An aspartate on a β-strand, set among aromatic side chains and acidic loops, marks the binding site on the SGF29 C-terminal domain of Arabidopsis thaliana SAGA-associated factor 29 homolog A. The binder examined here is a helical miniprotein of 69 residues. All structures and binding effects are computed, and would need experiments to confirm them.

Target sequence: EAYASLKGEQVAARVTAEDAEKDEWFVVKVIHFDRETKEVEVLDEEPGDDEEGGGQRTYKLSMSCILPFPKRNDPSSTQEFIPGKHVLAVYPGTTALYKATVISTPRKRKSDEYLLEFDDDEEDGALPQRTVPFHKVVALPEGHRQ

Starting binder sequence: GPPSAAEERRRMRIYLLRRRIRSLERKLKYTLGPLYPEYARRGVSGPRAARLFAELRRLKEELAEAERQ

The binder's first helix supplies most of the starting interface, with its Tyr15 and Arg19 meeting that aspartate, target Asp44. Its third helix reaches the acidic loop around target Asp120. Each candidate introduces substitutions into the working design, the best binder so far, and is compared with it. Substitutions lie in the first helix unless placed elsewhere, and are carried forward only where stated.

## Candidate 1

Substitutions p.Arg22Trp and p.Lys27Phe replace an arginine paired with target Glu46 and Asp49, and a lysine that lies against target Tyr91 and Tyr98 while pairing with Asp120. Following these changes, the complex shows impaired predicted binding. The tryptophan hydrogen-bonds to target Glu46 and the phenylalanine keeps the lysine's neighbours, but neither forms salt bridges, which may explain the loss.

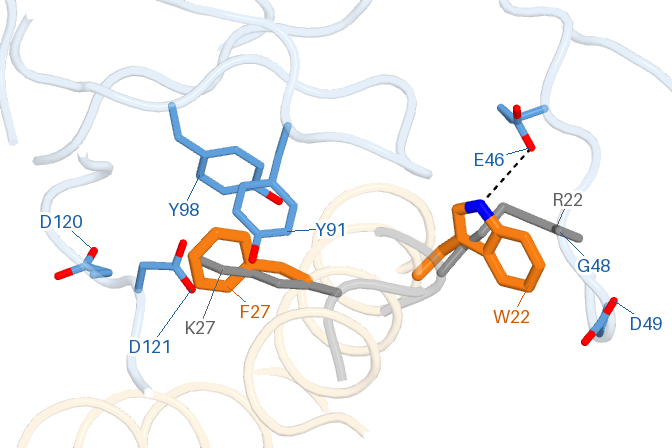
Binder p.Lys27Phe and p.Arg22Trp, with old side chains gray, new ones orange, and target residues including Glu46, Asp49, Tyr91 and Tyr98 blue. In every panel, a dashed line is a polar contact in that particular model; the text counts only contacts that most of the models share.

## Candidate 2

Both arginines replaced by p.Arg22Phe and p.Arg26Thr form salt bridges with target Glu46. Applied together, the substitutions yield a binder predicted to be looser. The phenylalanine still touches target Glu46 and the threonine touches target Thr94, but the acidic loop probably misses its positive partners.

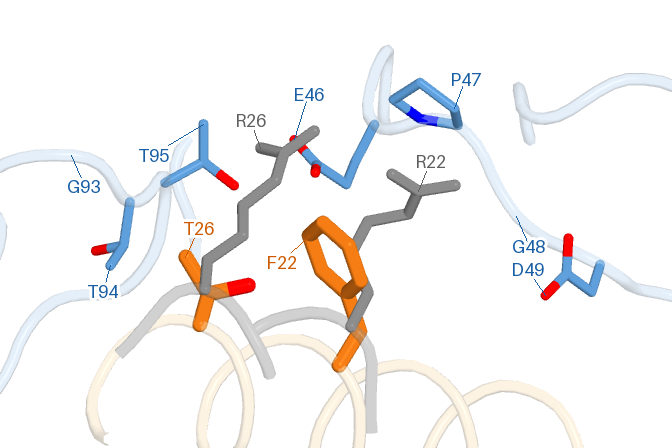
Binder p.Arg26Thr and p.Arg22Phe near target Glu46, Asp49 and Thr94.

## Candidate 3

Substitutions p.Arg26Gln and p.Lys27Met replace residues paired with target Glu46 and Asp120, respectively. The model indicates that they strengthen the interface, and both enter the working design. The glutamine hydrogen-bonds to target Glu46, which remains paired with binder Arg22, while the methionine rests against target Tyr91 and Tyr98. A flexible nonpolar chain plausibly suits those rings well enough to offset the lost salt bridges, although neither substitution is tested alone.

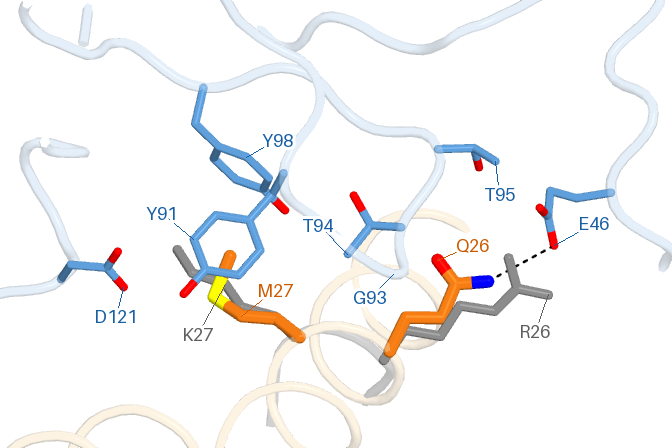
Binder p.Lys27Met and p.Arg26Gln near target Glu46, Tyr91, Thr94 and Tyr98.

## Candidate 4

Here p.Ser23Val replaces a serine that grazes the target, p.Gln26Arg a hydrogen-bond partner of target Glu46, and p.Ala40Gln a second-helix residue without stable contacts. Following these substitutions, predicted binding is essentially unchanged. The valine meets target Thr94, Ala96 and Tyr98, and the arginine regains its salt bridge, but these contacts bring no evident net benefit.

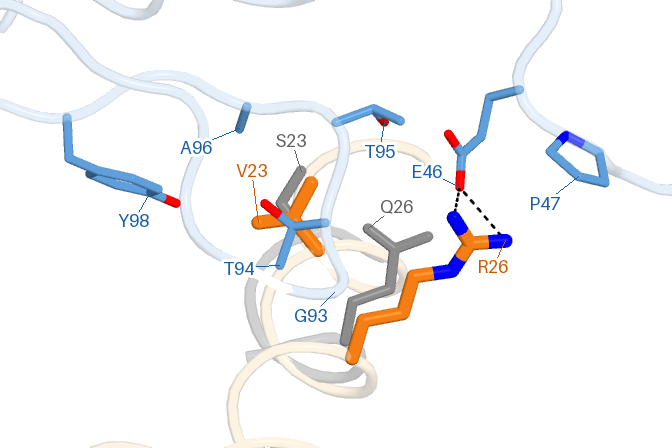
Binder p.Gln26Arg and p.Ser23Val near target Glu46, Thr94, Ala96 and Tyr98.

## Candidate 5

Substitution p.Arg11Glu changes a residue that skims target Arg57, while p.Gln26Arg again replaces the glutamine beside target Glu46. The pair yields a looser binder in the prediction. The new arginine pairs with target Glu46, and the glutamate finds no lasting partner. Because p.Gln26Arg is tolerated in candidate 4, suspicion falls on adding negative charge near an acidic surface.

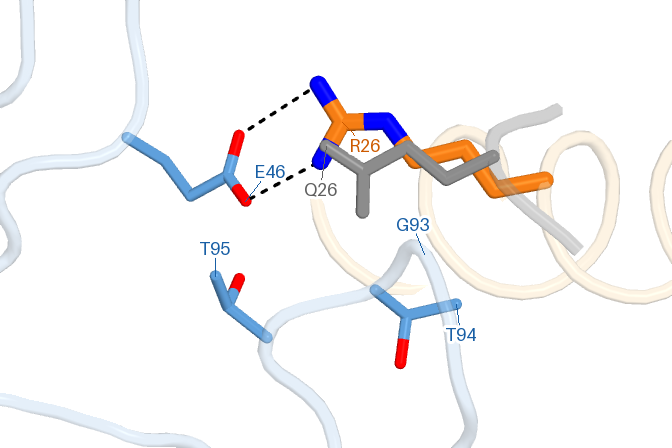
Binder p.Gln26Arg near target Glu46, Gly93, Thr94 and Thr95.

## Candidate 6

Substitutions p.Met12Asp and p.Ser23Gln replace a methionine resting on target Tyr59 and the lightly engaged serine. The model leaves the interface about as strong as before. The aspartate pairs with target Arg57, and the glutamine hydrogen-bonds to the target backbone at Thr95 and Ala96. Hydrogen bonds lost by binder Tyr15 and Arg19 may cancel these gains.

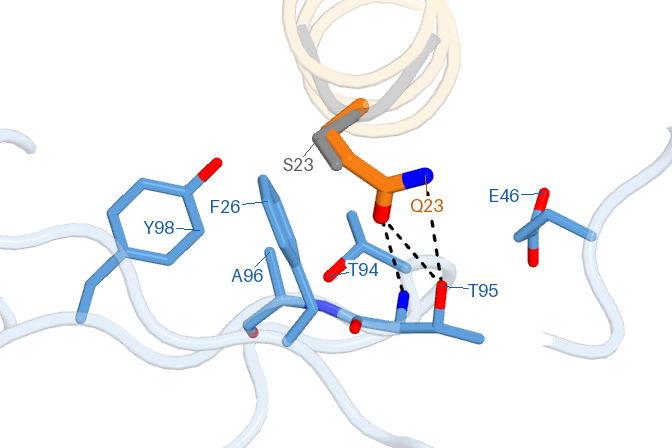
Binder p.Ser23Gln near target Phe26, Thr95 and Ala96.

## Candidate 7

This candidate combines p.Arg19Asn, p.Met27Tyr and, in the third helix, p.Arg48Glu. Binder Arg19 links target Asp44 and Thr95, Met27 touches target Tyr91 and Tyr98, and Arg48 pairs with target Asp121. Following the substitutions, predicted binding is greatly impaired and the binder shifts position. The asparagine retains only target Phe26, the tyrosine trades target Tyr98 for a hydrogen bond to Asp121, and the glutamate scarcely reaches the target. Losing positive charge at separate acidic patches is a likely cause.

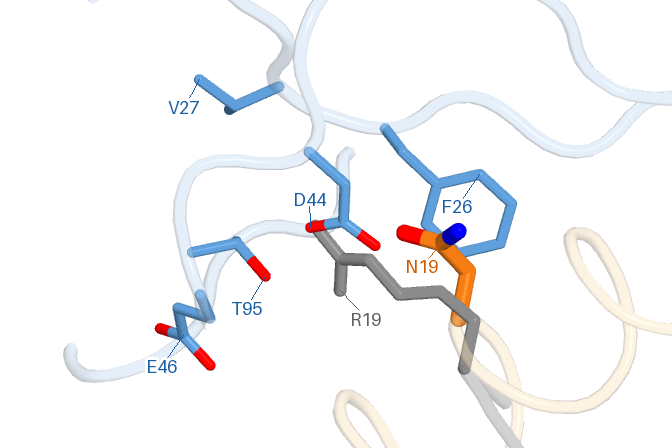
Binder p.Arg19Asn near target Phe26, Asp44 and Thr95.

## Candidate 8

Substitution p.Tyr15Arg removes a tyrosine hydrogen-bonded to target Asp44 and Tyr59, and p.Gln26Glu alters the amide bonded to target Glu46. Together they yield a binder predicted to be far looser. The arginine lies near target Arg57 and the glutamate near target Glu46, which loses its salt bridge to binder Arg22. Like charges probably repel at both positions.

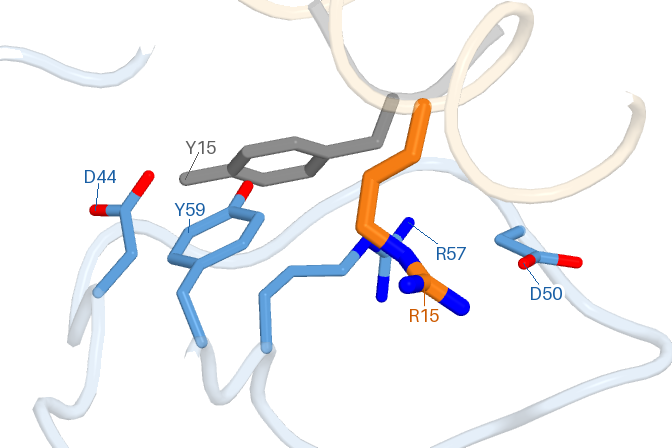
Binder p.Tyr15Arg near target Asp44, Arg57 and Tyr59.

## Candidate 9

Substitutions p.Gln26Leu and p.Arg48Lys replace the glutamine bonded to target Glu46 and the third-helix arginine paired with target Asp121. According to the model, the interface keeps roughly its strength. The leucine retains contact with target Thr94, while the lysine preserves the salt bridge and hydrogen-bonds to target Tyr91, suggesting that either basic residue can serve here.

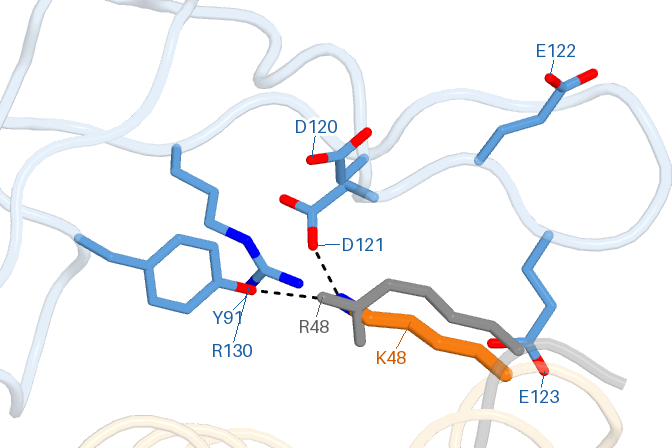
Binder p.Arg48Lys near target Tyr91, Asp121, Glu123 and Arg130.

## Candidate 10

Substitution p.Arg22Tyr replaces the arginine that holds target Glu46 and the Pro47 backbone, while p.Ser23Leu enlarges the barely engaged serine. Following these changes, predicted binding is probably impaired. The tyrosine hydrogen-bonds to target Glu46, and the leucine meets target Phe26, Thr95 and Ala96. This added packing may not repay the lost salt bridge.

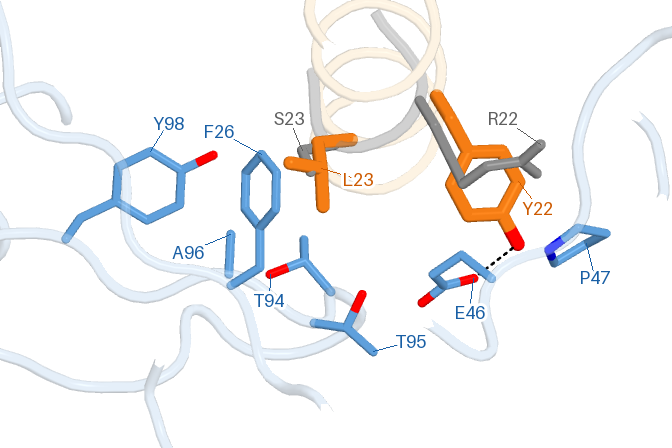
Binder p.Ser23Leu and p.Arg22Tyr near target Phe26, Glu46, Thr95 and Ala96.

## Candidate 11

Here p.Gln26Arg, beside target Glu46, joins p.Thr31Ile, where threonine brushes target Tyr91 and Arg130, and p.Ala40Arg, outside the interface in the second helix. They yield a binder predicted to be about equivalent to the working design. Binder Arg26 regains its salt bridge, while the other new residues contribute little or no contact. Once more, charge at position 26 appears optional.

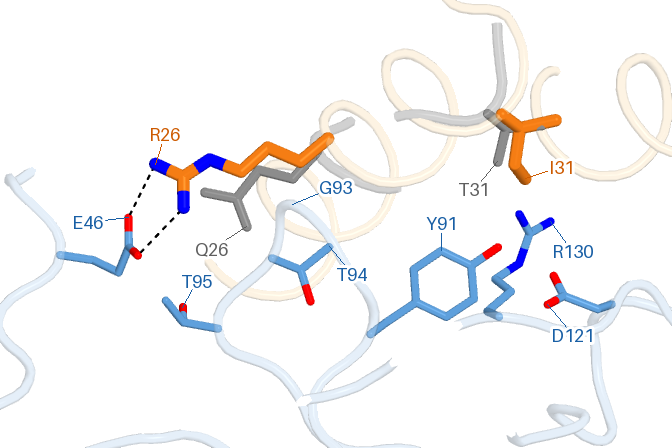
Binder p.Gln26Arg and p.Thr31Ile near target Glu46, Tyr91, Thr94 and Arg130.

## Candidate 12

Substitutions p.Arg19Val and p.Arg22Phe remove the arginines paired with target Asp44 and Glu46. The model indicates a greatly weakened interface. The binder cannot be placed reliably, so no new contacts can be assigned, but nonpolar side chains presumably cannot replace this central network of salt bridges and hydrogen bonds.

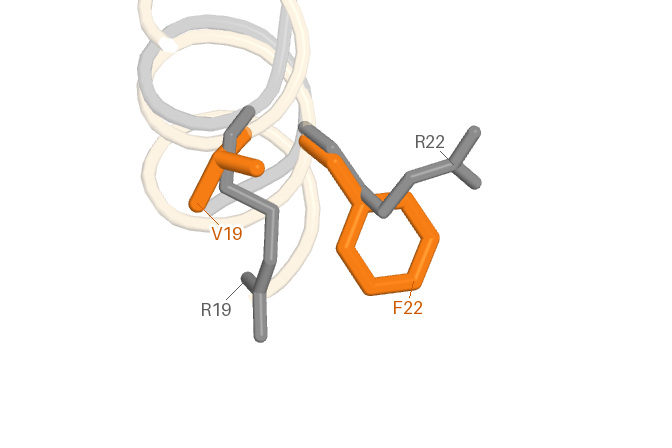
Binder p.Arg19Val and p.Arg22Phe, with the old binder overlaid on the new pose and no target residue near enough to draw.

## Candidate 13

Substitution p.Met12Phe replaces the methionine against target Tyr59, and p.Tyr39Glu changes a second-helix residue with no stable target contact. Following these substitutions, the complex shows improved predicted binding, and both join the working design. The phenylalanine spans target Val15 and Tyr59, while the glutamate stays off the interface. Fuller hydrophobic packing is a plausible explanation, though the two effects are not separated.

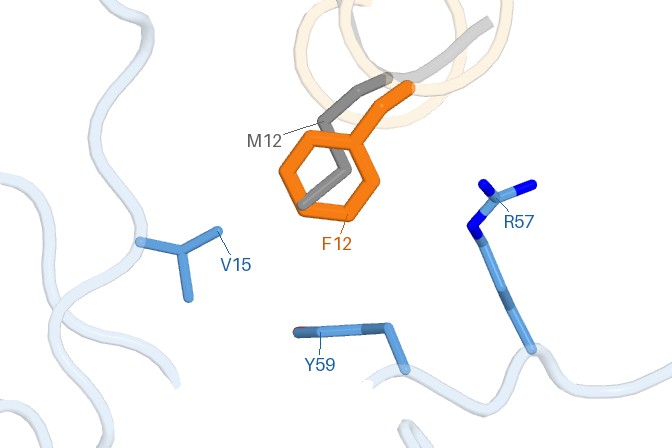
Binder p.Met12Phe near target Val15, Arg57 and Tyr59.

## Candidate 14

Substitutions p.Ala40Arg and p.Ala49Val affect alanines in the second and third helices, neither in steady contact with the target. They yield a binder of much the same predicted strength. The valine only grazes target Glu123 and the arginine finds no partner, consistent with peripheral roles.

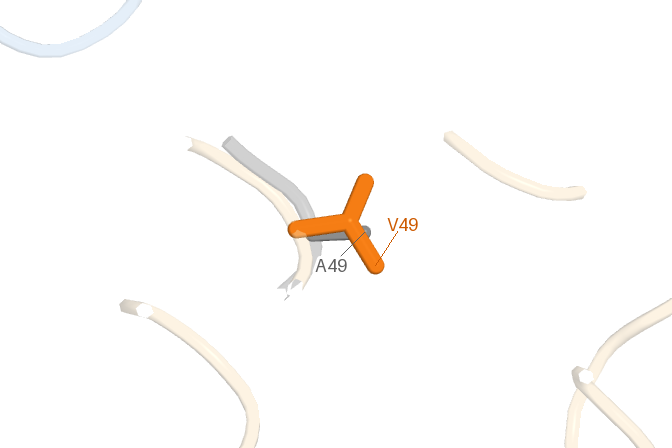
Binder p.Ala49Val, with no target residue near enough to draw.

## Candidate 15

This candidate combines p.Lys29Arg, second-helix p.Ala40Arg and the loop substitution p.Val44Pro, all at positions without persistent target contacts. The model suggests a slightly stronger interface, and all three are carried forward. The new residues also stay clear of the target, so contacts do not explain the gain.

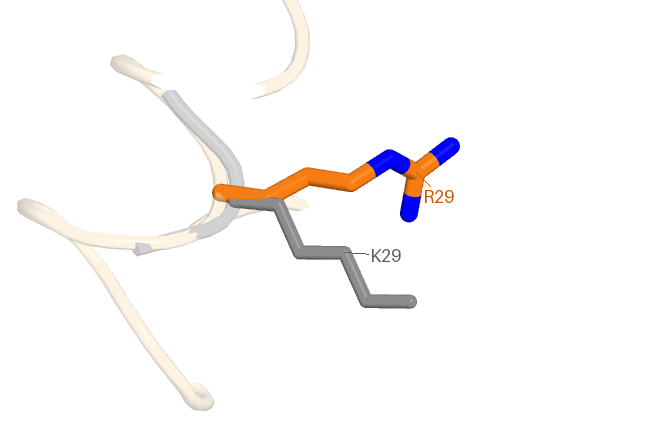
Binder p.Lys29Arg, with no target residue close enough to show.

## Candidate 16

Substitutions p.Arg22His and p.Met27Ser replace the arginine engaging target Glu46 and Pro47 and the methionine against target Tyr91 and Tyr98. Following these changes, predicted binding is greatly impaired. The histidine hydrogen-bonds to target Glu46 without a salt bridge, and the serine reaches only target Tyr91. Reduced charge pairing and reduced packing probably both contribute.

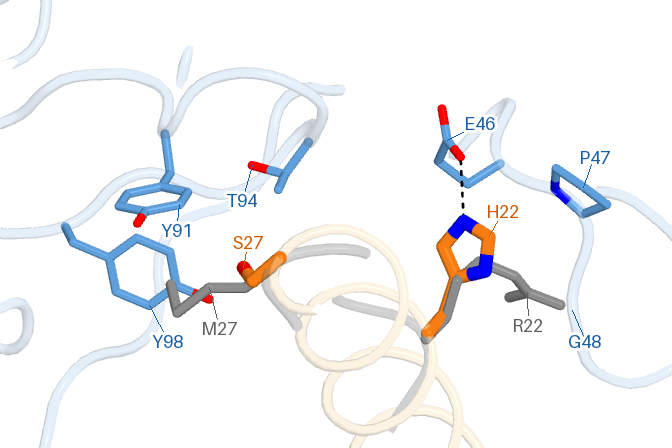
Binder p.Arg22His and p.Met27Ser near target Glu46, Pro47, Tyr91 and Tyr98.

## The resulting design

Candidate 15 is the best design overall, and is predicted to bind far better than the starting binder. It carries p.Met12Phe, p.Arg26Gln, p.Lys27Met, p.Lys29Arg, p.Tyr39Glu, p.Ala40Arg and p.Val44Pro.

Final binder sequence: GPPSAAEERRRFRIYLLRRRIRSLEQMLRYTLGPLYPEERRRGPSGPRAARLFAELRRLKEELAEAERQ

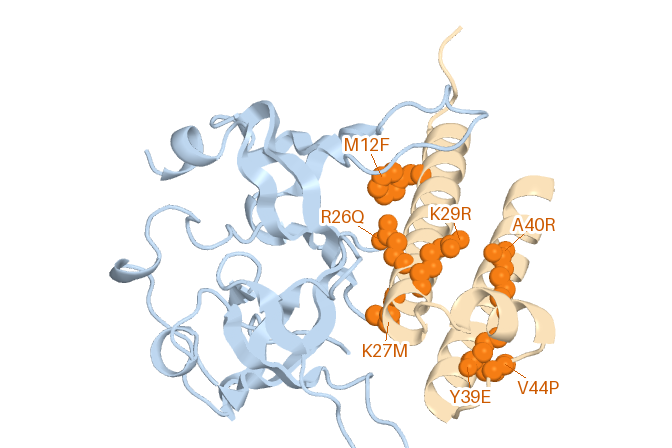
The final complex, with the target pale blue, the binder pale orange, and side chains that differ from the start as orange spheres.

The predictions favor a helix with a positively charged centre flanked by hydrophobic contacts. Binder Arg19 and Arg22 pair with target Asp44 and Glu46, and binder Tyr15 hydrogen-bonds to target Asp44 and Tyr59. On either side, the preferred designs place phenylalanine at position 12 against target Val15 and Tyr59, and methionine at 27 against target Tyr91 and Tyr98. Arginine or lysine at binder position 48 suits target Asp121. Binder position 26 accepts glutamine, arginine or leucine, while enlarging position 23 shows no net advantage.

Because substitutions are always tested in combination, individual roles remain inferences. Within that limit, the predictions disfavor replacing binder Arg19 or Arg22, introducing glutamate at 11, 26 or 48, placing arginine at 15 beside target Arg57, and using serine or an aromatic residue at 27.